Client: The target is a DUF1279 domain-containing protein from Actinomycetota.

Target sequence: MKTPVKPRPNILWRMFVLGGVGSMVAVSVDDNAWEALDEATGGAVDRDTVRATTVGLFGLHLVESLIVWRSARKAGLDRPGKWARAALLWGFPVMRRVRKARRMELAA

Starting antibody Fv, numbered sequentially along each chain: VH: QVQLQESGPGLVKPSETLSLTCTVSGGSIDNEDYLWTWIRQSPGKGLEWIGHIESSGYTNYNPSLKSRLTISIDTSKTQFSLKLSSVTAADTAIYYCVRVDASTRERIWGQGTMVTVSS VL: DIQMTQSPSSLSASVGDRVTITCQASQDVDTNLNWYQQKPGKAPKLLIYDASTLQTGVPSRFSGSGSGTDFTFTISSLQPEDIATYFCQHVGASSKAFGGGTKVEIK

Modelled complex:
């Protein structure tokens, strides 16, 4: 079965995001996770830096989600909200994919 | 140089199926940026987009024709085709196949073939 | 579902005249509109996409403008080789409707 361009990135990217963001959030909010990281790195990592980076990452995903939503609506793509949610979850690859979908649909 | 050529019967009886094939020569058919497109033009009237198929096999059809329409692609023969069932006189037109490059907007048109629906 | 109303259906003008053709969409189509030129016995040629962007190799005397529902195509100085029928086309994910065409002739 052949399908159109979809918002969701490949499984490897999705696993990377879940593991990476999950770890950053755990370190940011769970003292046990932080202590494990602090101990494993010999104090090389600053917790406030991890927290700031995590907040920045969520902010970036929100901005990307809004850009993707607007791009999908402008092109008349089906379900712009689905595109926006994918960008919120998975970030940059969804922007590349919405540009591809838009280009294909508006070229004819 | 890439060329597209339409082939099929020029005369089709009402209620039968119109079947056309577009043969692509001088280039590959499996590029992901290409839209393999059918457009028709009634004598003395404007243009009508029929539909297209991507190299992946994904199709997009004109809603007014969708119930009667099948577009397919055969990468091994470098061809794509059109079947339109239950034709009437309203389906009489010049039929064009077109390769649309979605990245550049470049279009390569076939020569066009006249199809008349008549008893 | 989107219908394109193109006017006029035909016009005659002298070489050097400014020619204006309009298209009106039945719904807001943003800037998702193309303009084509078709000379007798030939397939259409894309001139303008995205309402106002000239396709590569198209002379600068051709231009387009508009957004939403009202669109204008202009030939700034009509040339003898511009005798053709001109079409607008809405392009969207589920609709690719053409206007009825405007035949341009030289007086």

Consultant: All structures and binding effects here are predicted from computer models of the interface, not measured.

Client: What happens in the first round, with heavy D33→M and heavy L35→R?

Consultant: The pair is predicted to bind worse, so the starting sequence remains the working design. Heavy D33 forms a salt bridge with target R103, and heavy L35 lies against target M104 and A108. The variant cannot be placed reliably, but removing an acid and adding a base may suit this positively charged helix poorly.

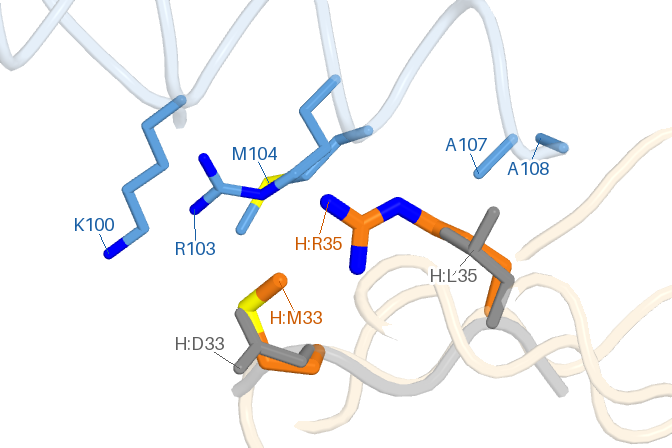
Heavy D33→M and L35→R near target K100, R103, M104 and A108, with old side chains gray, new ones orange and target residues blue. Dashes in these pictures mark polar contacts in a single prediction; the description keeps to bonds found in a majority of the models.

Client: What about heavy R105→G with light N32→Y?

Consultant: Predicted binding is far weaker, and neither is kept. Heavy R105 rests on target A107, while light N32 hydrogen-bonds to the target K74 backbone and touches L106. Glycine removes a side chain and tyrosine demands more room, but without a dependable model of the variant, neither can be singled out.

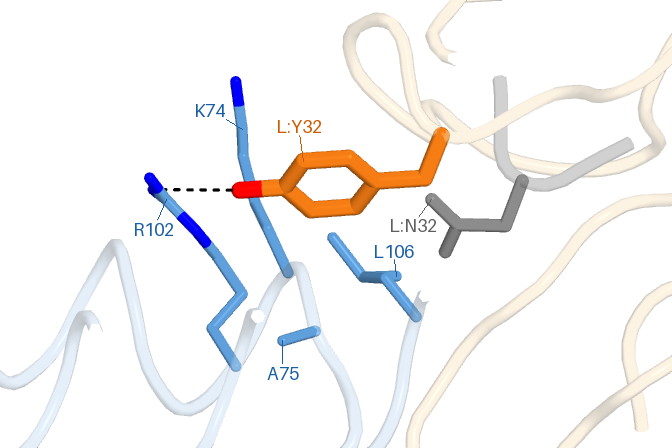
Light N32→Y beside target K74, A75, R102 and L106.

Client: And heavy D33→W with light G92→L?

Consultant: The modelled interface improves, and this becomes the working design. Heavy W33 trades the salt bridge for packing across target K100, R103 and M104. Lysine and arginine have long hydrocarbon stems on which an aromatic ring can lie. Light L92 settles against target A75, which glycine only grazes. Either replacement, or both, could supply the gain.

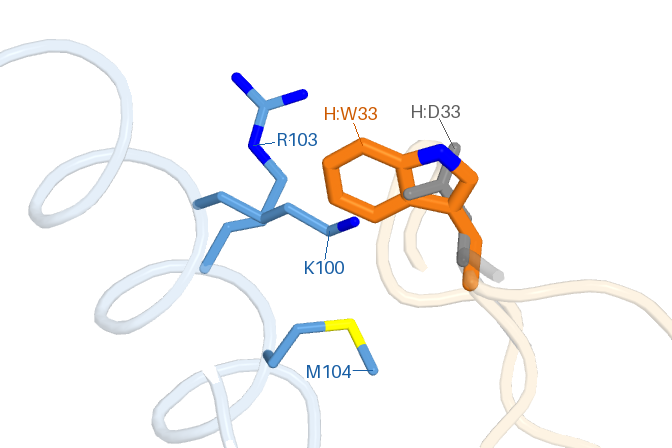
Heavy D33→W beside target K100, R103 and M104.

Client: How does light N34→S fare?

Consultant: It is predicted to be tolerated, without benefit, and is not adopted. Light N34 only brushes target A108, and the shorter serine makes no consistent contact, so there seems little to lose.

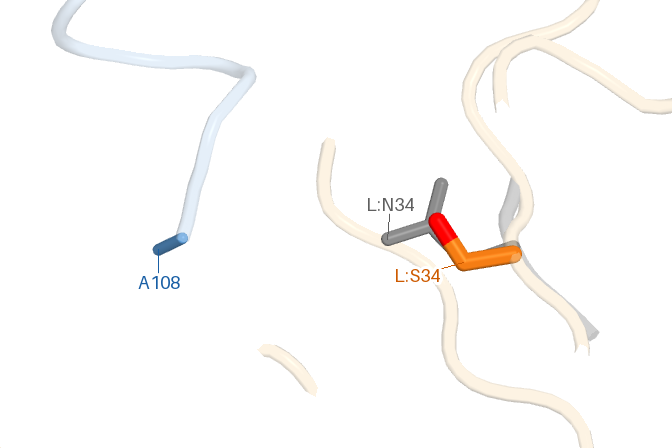
Light N34→S near target A108.

Client: What do heavy R107→L and light K96→G do?

Consultant: They are predicted to destabilize the complex greatly and are dropped. Heavy R107 hydrogen-bonds to the backbone of target A107 and A108. Light K96 engages both the charge and the backbone of target E105, and touches A108. No trustworthy bound arrangement emerges, plausibly because neither leucine nor glycine can supply those polar side-chain bonds.

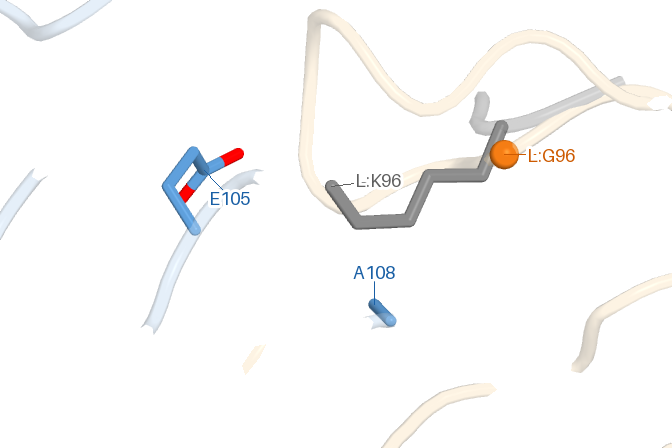
Light K96→G near target E105 and A108, with the variant laid onto the earlier design's pose.

Client: What comes of heavy S56→D with heavy S103→K?

Consultant: Predicted binding is about the same, so the working design stands. Both positions merely skim the target before and after. Elsewhere, heavy E54 gains a salt bridge to target K6, while heavy L35 and V100 lose touch with target A107. Such shifts may offset each other.

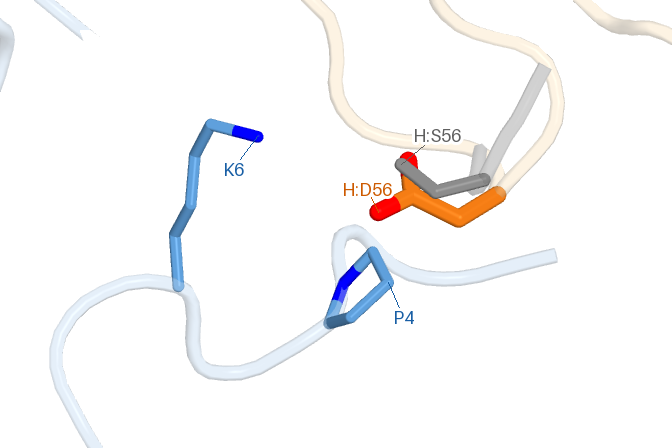
Heavy S56→D near target P4 and K6, with the old binder laid onto the new pose.

Client: And heavy N60→Y?

Consultant: The modelled interface holds level, and heavy N60 stays. Both asparagine and tyrosine make only glancing contact with target E105, so the larger ring apparently finds nothing more to grip.

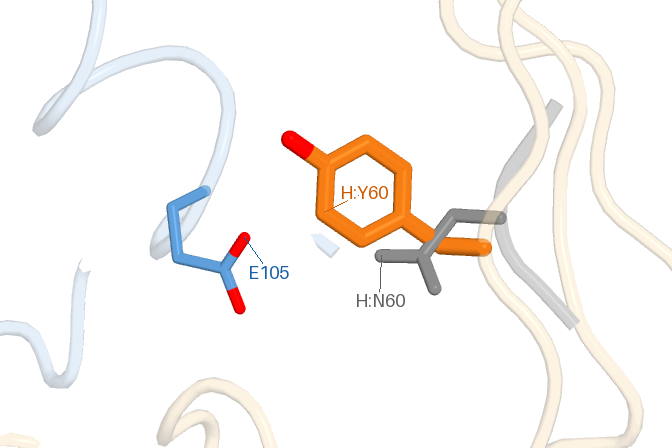
Heavy N60→Y beside target E105.

Client: This round pairs heavy W33→Y with light N32→F. What is the result?

Consultant: The pair is predicted to be tolerated, but offers no advantage and is left out. Heavy Y33 keeps target K100 while giving up the packing on R103 and M104. Light F32 exchanges a backbone hydrogen bond for packing against target K74 and A75, and still meets L106. Wider contact on the light chain may compensate for narrower contact on the heavy.

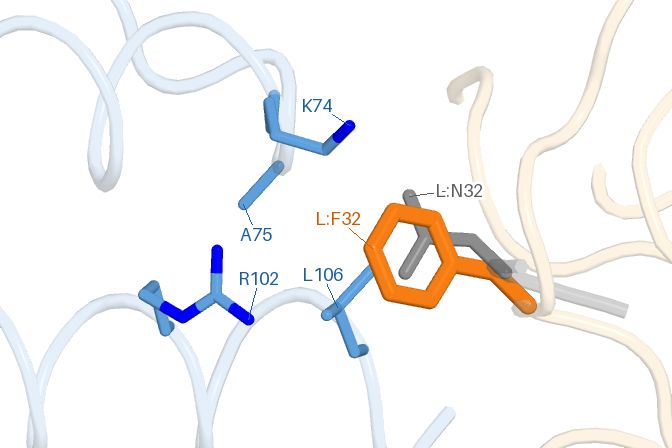
Light N32→F beside target K74, A75, R102 and L106.

Client: What about heavy A102→R alone?

Consultant: It is predicted to be severely damaging, so alanine stays. Heavy A102 nestles against target R103 and M104. The variant's placement is uncertain, but arginine probably crowds this spot and brings a positive charge up to target R103.

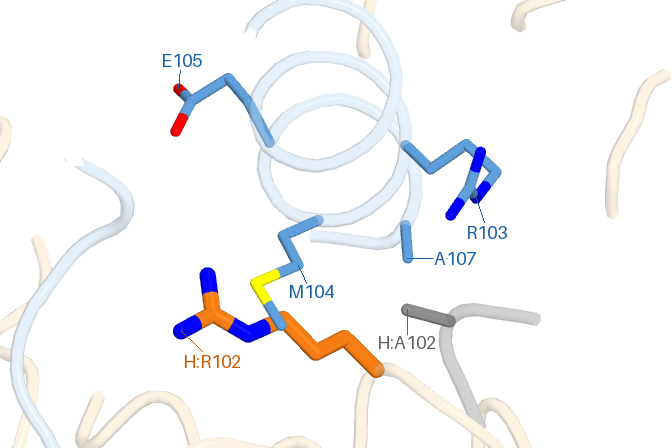
Heavy A102→R near target R103, M104, E105 and A107.

Client: How does heavy Y58→W compare?

Consultant: It is predicted to bind about equally well, and tyrosine is retained. Heavy Y58 lies on target P4, a common pairing of aromatic ring and proline. Tryptophan preserves that and also reaches target K2, to no evident benefit.

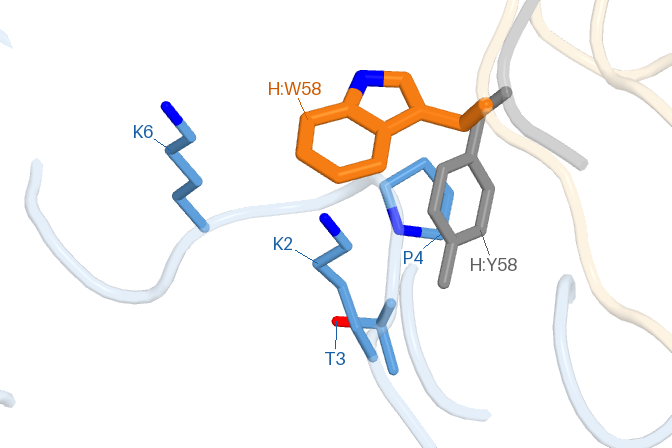
Heavy Y58→W near target K2, T3, P4 and K6.

Client: And heavy S56→D by itself?

Consultant: Predicted binding hardly moves, so serine remains. Its faint contact with target K2 disappears, and aspartate finds no stable partner. Heavy E54 and Y58 again pick up target K6, which suggests that engaging this lysine adds little overall.

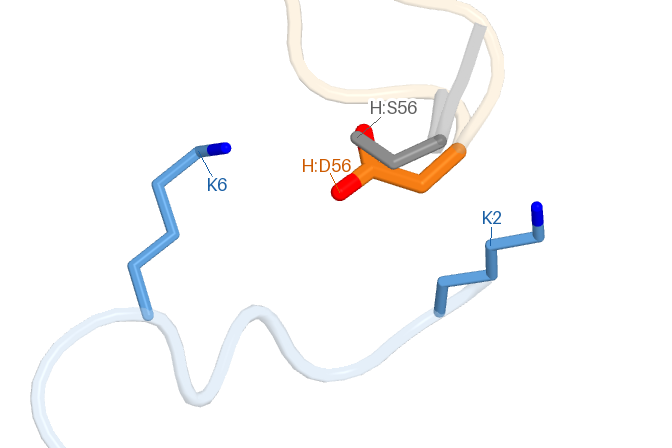
Heavy S56→D near target K2 and K6, with the old binder laid onto the new pose.

Client: What follows from light D30→E with light V91→M?

Consultant: The modelled interface deteriorates, and both are discarded. Light E30 adds salt bridges with target K74 and R102 to the existing K74 packing, and light M91 extends from target L106 to A108. However, heavy L35 and V100 come away from target A107. The longer methionine may nudge the target's tail, though the contacts do not clearly explain the decline.

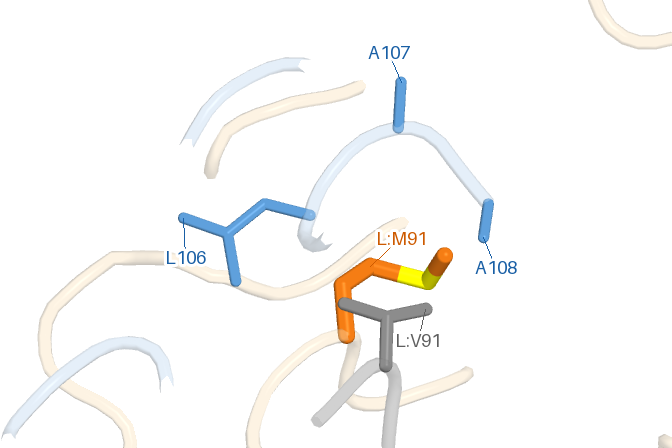
Light V91→M beside target L106, A107 and A108.

Client: What about heavy V100→I with light Q89→Y?

Consultant: Together they are predicted to stabilize the complex, and both join the working design. Isoleucine keeps valine's contact with target A107 and also reaches A108. Light Y89 presses against target A108 and hydrogen-bonds to its backbone, where glutamine scarcely reaches. Light A93 also gains a backbone hydrogen bond with target A75, although heavy R107 and light K96 lose some backbone bonding. A snugger fit around the target's last residue is a likely explanation, but the two replacements cannot be separated.

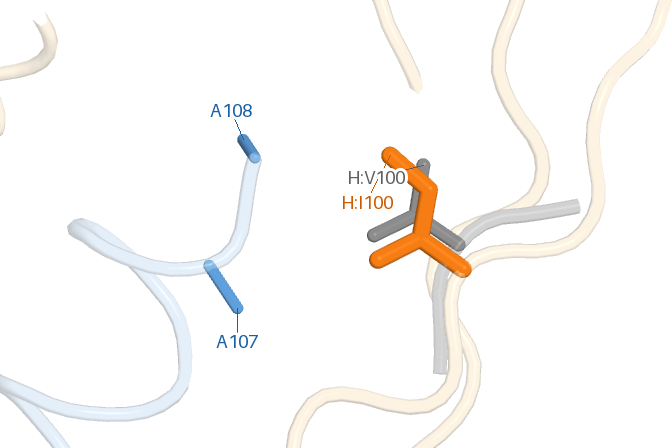
Heavy V100→I beside target A107 and A108.

Client: And heavy R107→F with light S94→A?

Consultant: That variant is predicted to bind far worse and is set aside. Phenylalanine cannot reproduce arginine's hydrogen bond to the target A107 backbone. Light A94 loses serine's marginal contact with target G76, and neighbouring light L92 and A93 lose packing and backbone bonding with target A75. Both variants lacking heavy R107 fare very poorly, which implicates it, though each carries a second replacement.

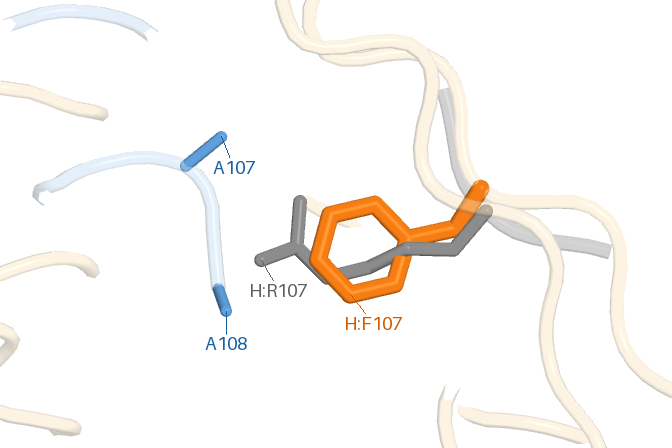
Heavy R107→F beside target A107 and A108.

Client: What does heavy E54→G do?

Consultant: It is predicted to be advantageous and enters the working design. Glycine gives up glutamate's packing on target M104, but hydrogen bonds appear from heavy H52 to target E105 and from heavy R107 to the target A108 backbone. Some contacts lapse, including the bond from light N32 to target K74. Removing an acidic side chain may let the target's helix settle more comfortably, an indirect effect that remains an inference.

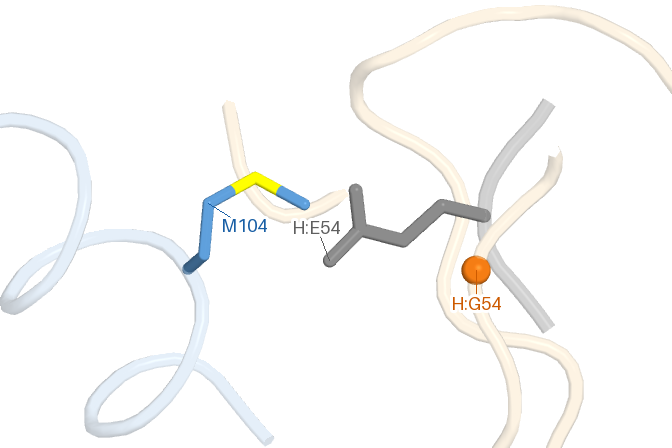
Heavy E54→G near target M104.

Client: How about heavy S103→E with light S94→D?

Consultant: Predicted binding is essentially unchanged, and neither is carried forward. Heavy position 103 bonds to target R103 through its own backbone, which glutamate does too. Light D94 loses serine's backbone hydrogen bond with target G76 but still rests against it.

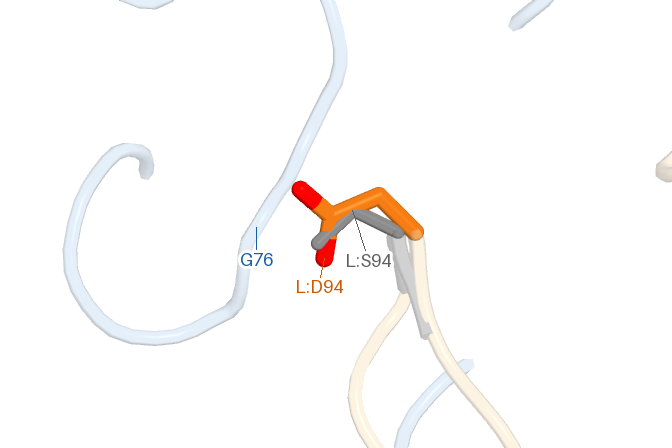
Light S94→D beside target G76.

Client: What happens with heavy Y58→L and heavy R105→K?

Consultant: Predicted binding is weaker, so the working design stays as it is. Leucine still covers target T3 and P4, but lysine keeps little of arginine's contact with target A107. Hydrogen bonds from heavy A102 to target R103 and from heavy R107 to target A108 also vanish. Arginine's shape may matter beyond its charge, though the lost tyrosine ring could contribute.

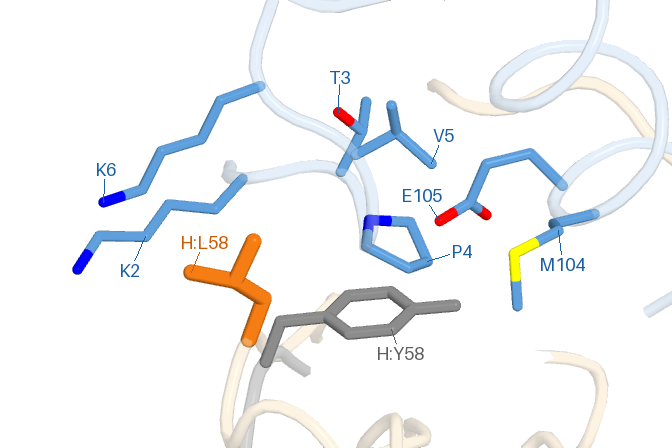
Heavy Y58→L near target T3, P4, M104 and E105.

Client: And heavy T59→N with light S94→D?

Consultant: The modelled interface is neither better nor worse, and the pair is not taken up. Heavy position 59 stays at the fringe, near target K2, and light D94 again keeps its packing on target G76 without the backbone bond.

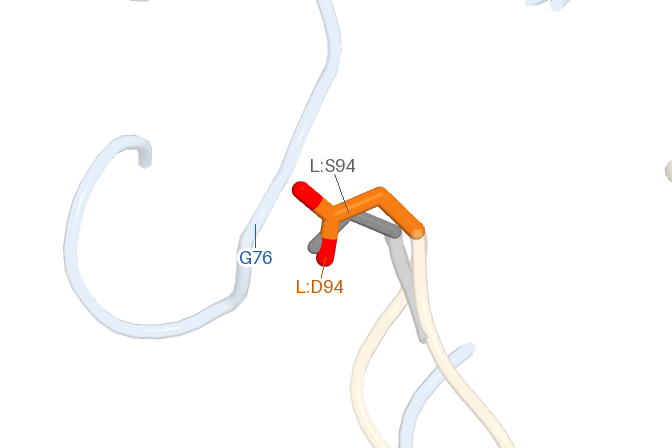
Light S94→D near target G76.

Client: Which design comes out best overall?

Consultant: The one carrying heavy D33→W, E54→G and V100→I with light Q89→Y and G92→L. It is predicted to bind far better than the start, with moderate confidence in the modelled interface.

Its sequence: VH: QVQLQESGPGLVKPSETLSLTCTVSGGSIDNEWYLWTWIRQSPGKGLEWIGHIGSSGYTNYNPSLKSRLTISIDTSKTQFSLKLSSVTAADTAIYYCVRIDASTRERIWGQGTMVTVSS VL: DIQMTQSPSSLSASVGDRVTITCQASQDVDTNLNWYQQKPGKAPKLLIYDASTLQTGVPSRFSGSGSGTDFTFTISSLQPEDIATYFCYHVLASSKAFGGGTKVEIK

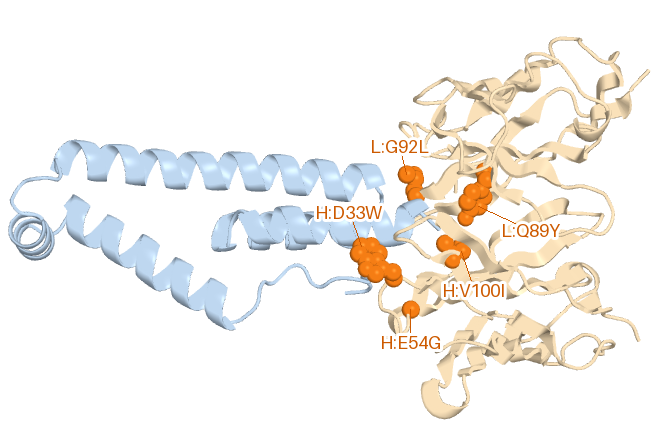
The whole final complex, with the target pale blue, the binder pale orange and side chains that differ from the start as orange spheres.

Client: So what does this target want from a binder?

Consultant: The predictions favor a close fit around the end of its last helix. That means an aromatic ring at heavy 33 along the target K100 to M104 stretch, a small residue at heavy 102, and nonpolar side chains at heavy 35, heavy 100 and light 91 around target M104, L106 and A108. Heavy R107 and light Y89 hydrogen-bond to the tail's backbone, light K96 pairs with target E105, and heavy R105 rests on target A107. Light residues 92 to 94 hold target A75 and G76 through packing and backbone bonds, and glycine is preferred to glutamate at heavy 54.

The predictions argue against a bulky positive residue at heavy 102. Less directly, since the evidence comes from pairs, they disfavor arginine at heavy 35 and replacing heavy R105, heavy R107 or light K96. Fringe replacements at heavy 56 and 59 or light 34 offer little, and extra salt bridges do not guarantee stronger predicted binding.